Designing a nanobody against a Flammeovirga SHSP domain

The target, an SHSP domain-containing protein from Flammeovirga: MSDVVNVLDTVNPLDAQVPMNVKEYAEGFTVEIVIPGVKKEDVEIAIDQNKLVVTYKHTEVEQEGVTYLKREFVGKDFKRSFTLPNNINVEGINASYDDGILSVVLPKNTPAEKKTIEIS

The starting nanobody: QVQLVESGGGVVQAGGSLRLSCAASGSDFKDNSVAWYRQAPGNVRRLVAAIGKRKNLINYEDSVRGRFTISRDNAENTVSLQMNSLKPEDTAIYYCNVISPDKRDKRPLFSWGQGTQVTVSS

Predicted complex (target, then binder):
């Protein structure tokens, strides 16, 4: 539409919290973290004294020939930690990154089996 | 989807040894953690040993540490459990598994084999 307001990207710096969910299942837990546009190589997931620590270090890429007419988000570092439940198979912790969501899977040492109840 | 087949179970005297093996078919073996769980009669299924994507990320239940050794061969899609100095309390059905994120809701998805019985007589 209008391309005349080039000052907008400097007036409203983006300061958004990283949204997350923590979900519990009978088999364990899943932590979902919304971090679009990252490289999974730049994400570190570690266990530190009964805490799951997720760290992302932003790598700035130099750009030539670009003018931001609107800029509502910028890359930045983040760090989030979660206290682990006592019953986690730590070696089974796994992560995947799809569609801008980092999913960290936390399997239990004693996973419960799914029970199917018949409808009479 | 992954299919797992355990083997190597049997009856053995206390102090003896057994080697369990688990063959995986299907994708994703080397991309996921692999573990052995066991279920003694009247008890819940419980972690025995786990090995991460990298071979040196290994953990054991305290009661088997020093006696059991887990290993994986990603080229052959196998995981093994060497069990030494067996005790009657090690009697259980042993299950191999692969843990992955469920594609739909990313819950922990445990892919289990049928299990192999280990019986340690005193």
């Amino acid at each position: 539409m209008s391309d005349v307001v080039n000052v907008l990207d400097t007036v409203n710096p983006l300061d958004a919290q990283v949204p997350m969910n923590v979900k519990e299942y009978a088999e364990g837990f899943t932590v979902e973290i919304v971090i679009p546009g990252v490289k999974k190589e730049d994400v570190e997931i570690a266990i530190d004294q009964n805490k799951l620590v997720v760290t992302y270090k932003h790598t700035e890429v130099e750009q030539e020939g670009v003018t931001y007419l609107k800029r509502e988000f910028v890359g930045k570092d983040f760090k989030r930690s979660f206290t682990l439940p006592n019953n986690i198979n730590v070696e089974g912790i796994n992560a995947s990154y799809d569609d801008g969501i980092l999913s960290v899977v936390l399997p239990k040492n004693t996973p419960a089996e799914k029970k199917t109840i018949e409808i009479s | 989807q992954v299919q797992l087949v355990e083997s190597g179970g049997g009856v053995v005297q206390a102090g003896g040894s057994l080697r369990l093996s688990c063959a995986a078919s299907g994708s994703d073996f080397k991309d996921n953690s692999v573990a052995w769980y066991r279920q003694a009669p009247g008890n819940v299924r419980r972690l025995v040993a786990a090995i991460g994507k990298r071979k040196n990320l290994i953990n054991y239940e305290d009661s088997v540490r020093g006696r059991f050794t887990i290993s994986r061969d990603n080229a052959e899609n196998t995981v093994s459990l060497q069990m030494n100095s067996l005790k009657p309390e090690d009697t259980a059905i042993y299950y191999c598994n692969v843990i992955s994120p469920d594609k739909r809701d990313k819950r922990p998805l445990f892919s289990w084999g049928q299990g192999t019985q280990v019986t340690v007589s005193s």

The site on the target spans strands bearing Tyr25, Asn94, Val105 and Pro107, a helical turn at Glu91 and Gly92, and loops including Glu27 and Lys108 to Pro111. All structures and binding outcomes here are computed, with no experiment behind them. Numbering runs sequentially along each chain, not by an antibody scheme. Replacements are always in the binder, and each variant is built on the baseline, the best design so far.

In CDR2, Leu57 only grazes the target's Glu91. What is your verdict on L57T: tighter, looser or the same predicted binding? Tighter, and L57T enters the baseline. Threonine hydrogen-bonds to Glu91, so a small polar side chain probably suits this acidic neighbor better than leucine.

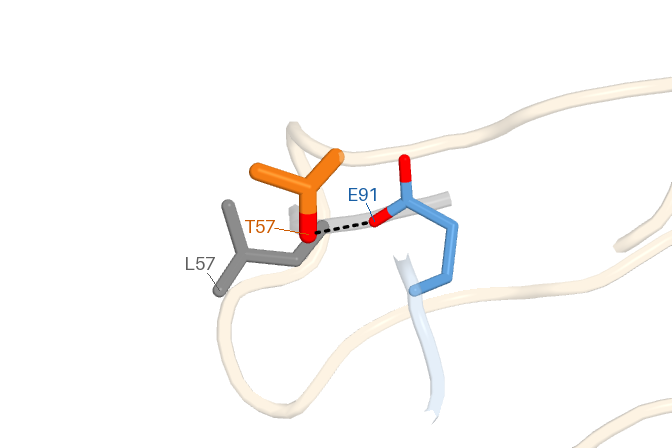
L57T beside target Glu91, with the old side chain gray, the new one orange and the target blue. Only one of the repeated predictions is pictured each time, with dashes for its possible hydrogen bonds; the description keeps to bonds found in a majority of the models.

CDR2's Ala50 rests against target Glu91, Gly52 brushes it, and CDR3's Pro108 packs against target Glu27, Gly28, Val105 and Pro107. Where does A50K/G52F/P108S land relative to the baseline? Far below it in the prediction, with no reliable pose. Crowding near Glu91 or loss of the proline's packing could each be responsible.

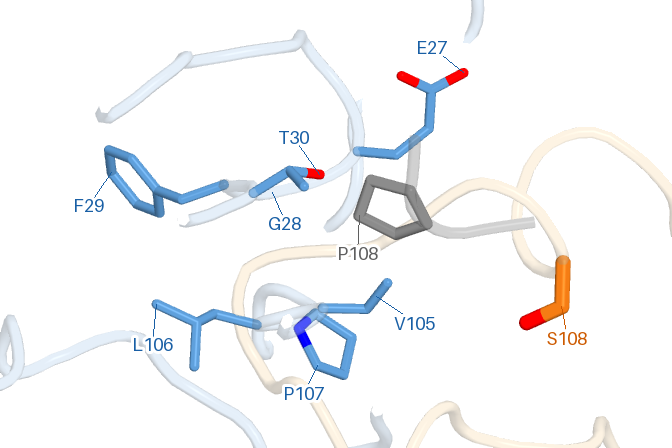
P108S overlaid on the baseline pose, near target Glu27, Gly28, Val105 and Pro107.

In CDR3, Pro101 contacts target Asn94 and Val105. Arg107 leans on target Tyr25 and forms a salt bridge with Glu27, though it lies near the like-charged Lys114. What would you expect P101H/R107A to do to binding? Probably weaken it greatly, as the model finds no convincing complex. Alanine may give up too much of arginine's contact, but the two replacements cannot be separated here.

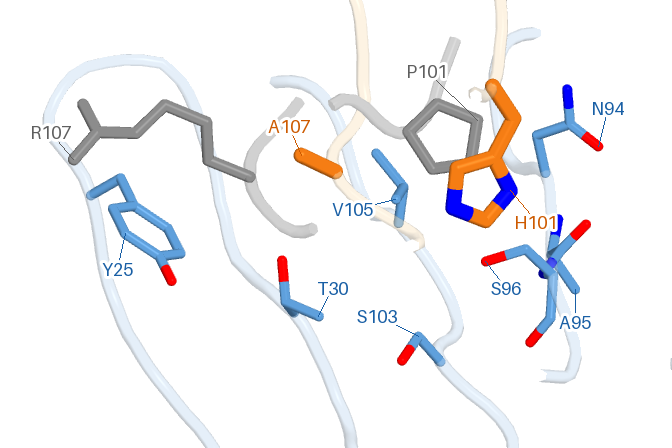
R107A and P101H overlaid on the baseline pose, near target Tyr25, Asn94 and Val105.

CDR3's Phe110 lies against the target's Glu27, Pro107 and Pro111. Does F110V leave binding intact? No, it is predicted to impair it severely, and the pose becomes uncertain. Aromatic rings pack well against prolines, and valine is probably too short to span this patch.

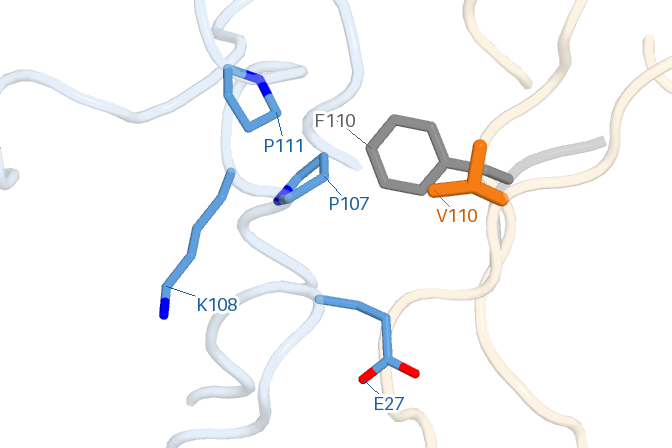
F110V with target Glu27, Pro107, Lys108 and Pro111.

CDR2's Asn59 touches target Glu91, the backbone of CDR3's Asp105 hydrogen-bonds to target Lys23 and Tyr25, and Arg107 meets Tyr25 and Glu27. Is N59Y/D105N/R107T modelled as tighter, looser or the same? Much looser. No dependable pose emerges, so there are no new contacts to show which replacement matters.

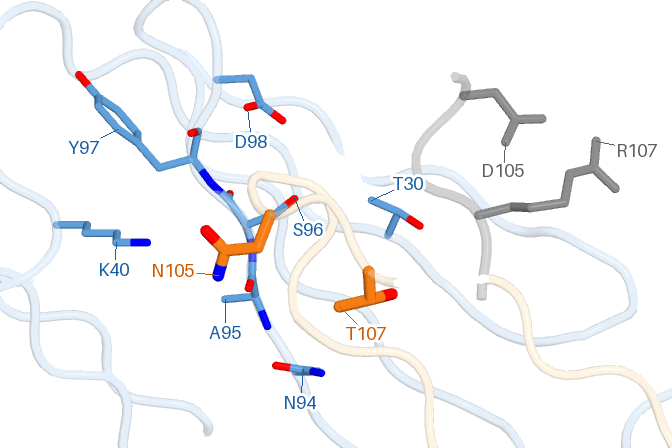
R107T and D105N overlaid on the baseline pose, with target residues including Thr30 and Asp98.

The binder's Gly52 makes only glancing contact with target Glu91. Where does G52S stand against the baseline? On par in the prediction, and it is not kept. Serine packs against Glu91, while binder Thr57 trades its hydrogen bond there for simple packing, so gain and loss may cancel.

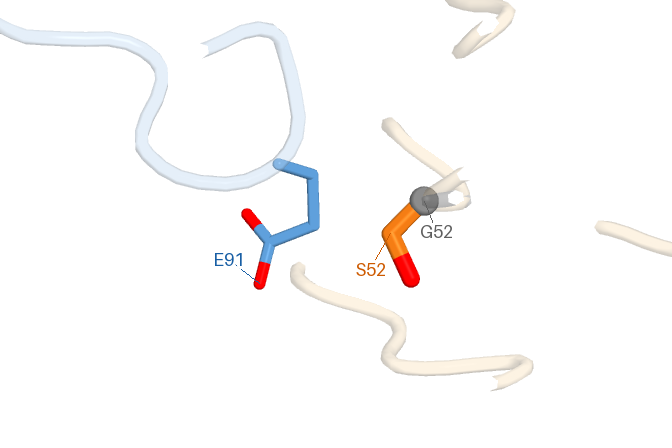
G52S beside target Glu91.

CDR2's Ile58 skims target Glu91, CDR3's Ser100 has no lasting contact, and Pro108 sits on the target patch around Gly28 and Val105. How would you expect I58V/S100Y/P108Y to affect binding? Probably weaken it sharply. The modelled binder shifts pose, with Tyr108 now against target Lys40, Ile45, Ala95 to Tyr97 and Leu102, while Val58 and Tyr100 make no steady contact. Tyrosine may not fit the proline's niche, though it is not tested alone.

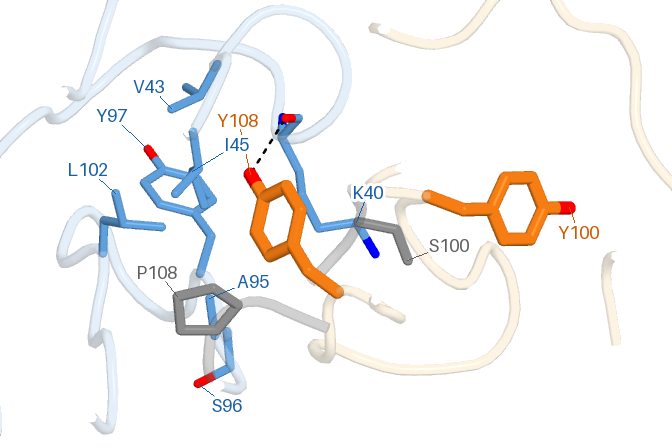
P108Y and S100Y with the binders superimposed, near target Lys40, Ile45 and Tyr97.

CDR2's Arg54 has no stable partner, while Pro101 lies on target Asn94 and Val105. Does R54L/P101H preserve binding? Yes, and it is predicted to improve it, so both join the baseline. His101 hydrogen-bonds to Asn94 while still touching Val105, and binder Lys106 gains a hydrogen bond to target Ser96. Leu54 makes no steady contact, so histidine is the more obvious explanation, though not an isolated one. The result also casts suspicion on R107A in the earlier pair.

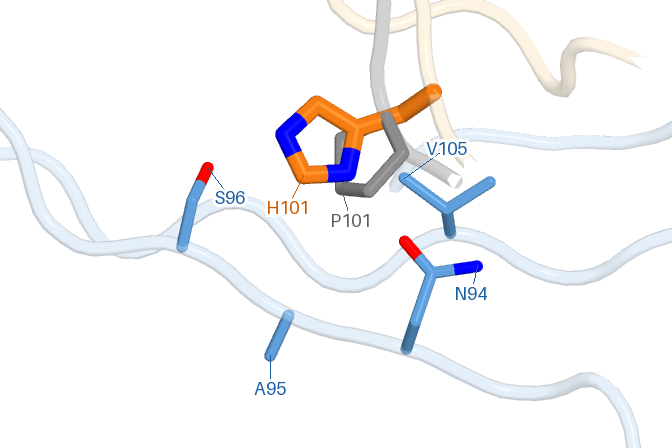
P101H with target Asn94, Ala95, Ser96 and Val105.

CDR1's Ser33 hydrogen-bonds to the backbone of target Glu91, while CDR2's Lys55 and CDR3's Asn97 lack steady contacts. What is the verdict on S33A/K55L/N97S: tighter, looser or the same? Tighter, by prediction, and all three are carried forward. Ala33 gives up the hydrogen bond and only brushes Glu91 and Gly92, while Leu55 and Ser97 stay unengaged. Binder Ile99 now packs on target Gly92, which hints at a closer fit but does not fully explain the gain.

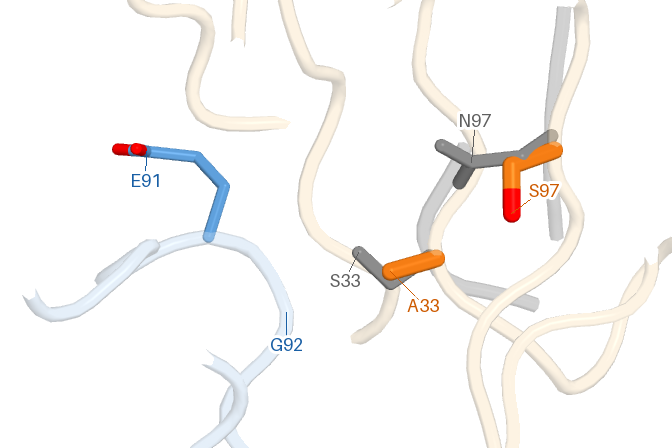
S33A and N97S near target Glu91 and Gly92.

CDR1's Ala35 lightly touches target Asn89, as Gly52 does Glu91. Where does A35V/G52Q fall relative to the baseline? Far below it in the model. Val35 grazes Glu91, and Gln52 hydrogen-bonds to the target backbone at Val90, Glu91 and Ile93. Binder residues Leu47, Leu54 and Leu55 also gain packing, but framework Tyr37 loses its hold on target Lys108, Asn109 and Pro111. The added bulk may tilt the binder away from that loop.

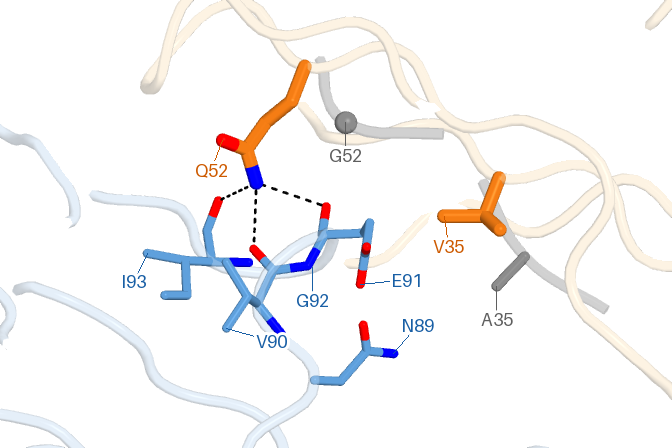
G52Q and A35V beside target Asn89 to Ile93.

Neither CDR2's Asn56 nor CDR3's Leu109 has a steady target contact. What should N56D/L109F do to predicted binding? Probably nothing, and the baseline stays. Neither new side chain engages the target, which likely explains the tie.

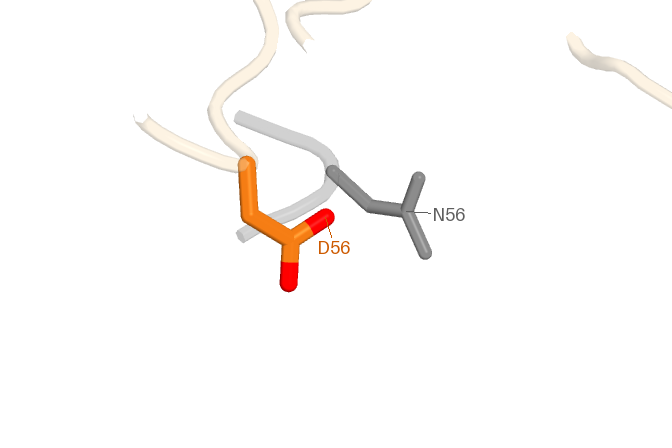
N56D, with no target residue close enough to draw.

CDR2's Ile51 and Ile58 graze target Glu91, and Arg107 contacts target Tyr25 and Glu27 near Lys114. Does I51V/I58P/R107S leave binding intact? Yes, it is essentially untouched in the prediction, and the variant is not adopted. Val51 still grazes Glu91, and Pro58 loses contact. Ser107 keeps Tyr25 but sheds both the salt bridge and the nearby like charge, which may offset each other. Binder Gly52 gains a backbone hydrogen bond to Glu91, while Pro108 loses target Pro107. The salt bridge thus seems dispensable in this combination.

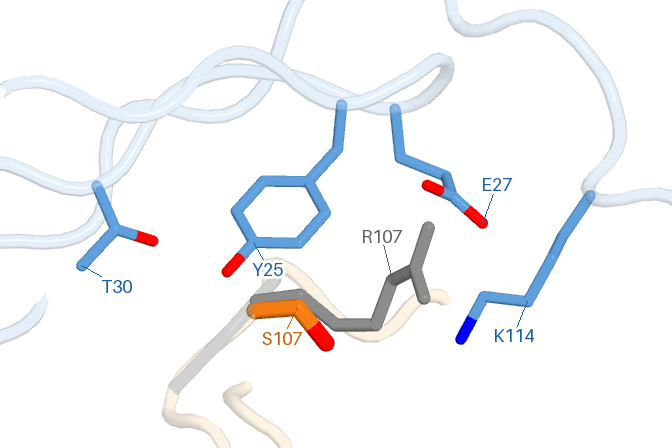
R107S with target Tyr25, Glu27, Thr30 and Lys114.

The binder's Asn56 still has no steady partner. Is N56D alone predicted to be tighter, looser or the same? The same, so it is set aside. Aspartate makes no lasting contact either, and the result suggests that L109F was also neutral.

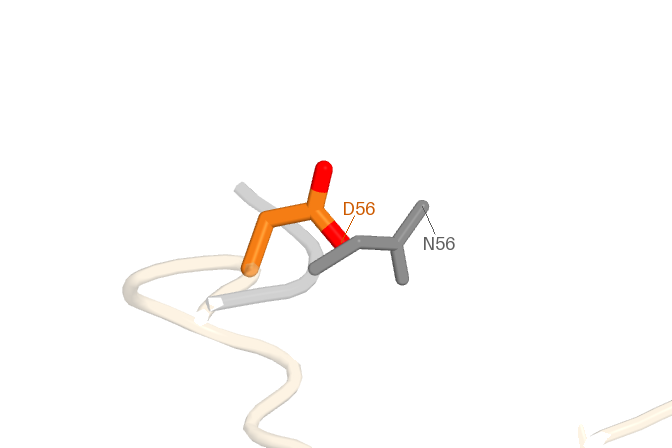
N56D on its own, with no target residue within drawing range.

The binder's Thr57 now only brushes target Glu91, while Arg107 keeps Tyr25 and Glu27. Where does T57Y/R107W land against the baseline? Far below it by prediction, without a credible pose. Either large ring might crowd its surroundings, but neither is tested separately.

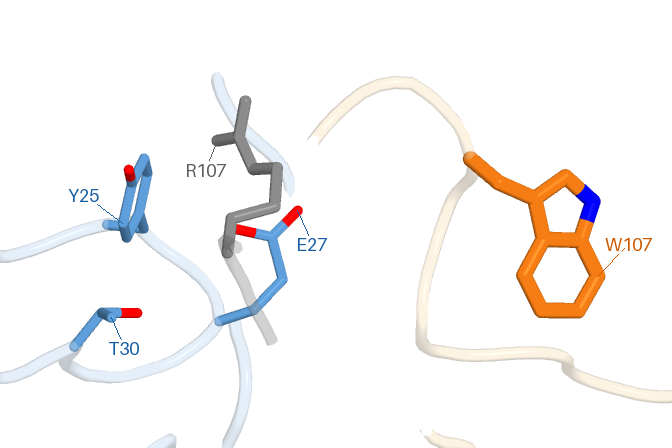
R107W overlaid on the baseline pose, with target Tyr25, Glu27 and Thr30.

Thr57 skims target Glu91, His101 engages target Asn94 and Val105, and Phe110 covers target Glu27, Pro107 and Pro111. What would you expect of T57K/H101P/F110Y? Probably much weaker modelled binding. Lys57 bonds to Glu91 through its backbone, and Tyr110 keeps the ring's packing while adding hydrogen bonds to the backbone of Glu27 and Lys108. Binder Asn32 and Pro108 gain contacts too. However, Pro101 only packs where histidine made a hydrogen bond, and binder Ala50, Ile99 and Lys106 lose target Glu91, Gly92 and Ser96, respectively. These losses may outweigh the gains, though no single replacement can be blamed.

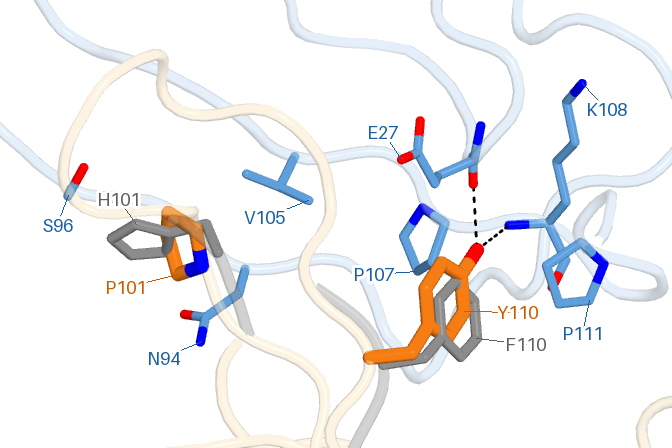
F110Y and H101P with target residues including Glu27, Asn94, Val105 and Pro111.

The best design overall carries S33A/R54L/K55L/L57T/N97S/P101H. It has a confidently modelled interface and is predicted to bind far better than the start.

Its sequence: QVQLVESGGGVVQAGGSLRLSCAASGSDFKDNAVAWYRQAPGNVRRLVAAIGKLLNTINYEDSVRGRFTISRDNAENTVSLQMNSLKPEDTAIYYCSVISHDKRDKRPLFSWGQGTQVTVSS

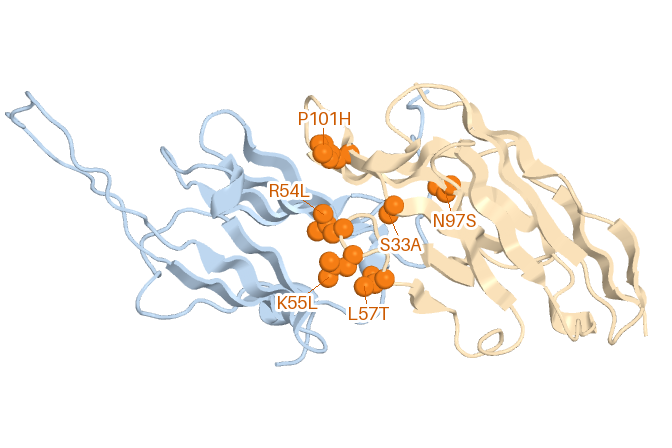
The final complex, with the target pale blue, the binder pale orange and the changed side chains as orange spheres.

The predictions favor a binder whose CDR3 covers the target's strands and prolines. Phe110 supplies a ring against target Pro107 and Pro111, compact Pro108 fits by Gly28 and Val105, and hydrophobic Ile99 meets Gly92 and Pro107. Polar contacts flank this packing, from binder His101 to target Asn94 and from Lys106 to Ser96 and Asp98. Position 107 touches Tyr25 as either arginine or serine. In the framework, Tyr37, Leu47 and Trp112 hold the target's Lys108 to Pro111 loop.

Around target Glu91, the predictions favor small side chains: alanine at binder positions 33 and 50, glycine or serine at 52, and threonine at 57. They argue against shrinking Phe110 and, on the weaker evidence of combined replacements, against replacing Pro108 or adding bulk near Glu91. New hydrogen bonds appear to be a poor trade when they cost established contacts elsewhere.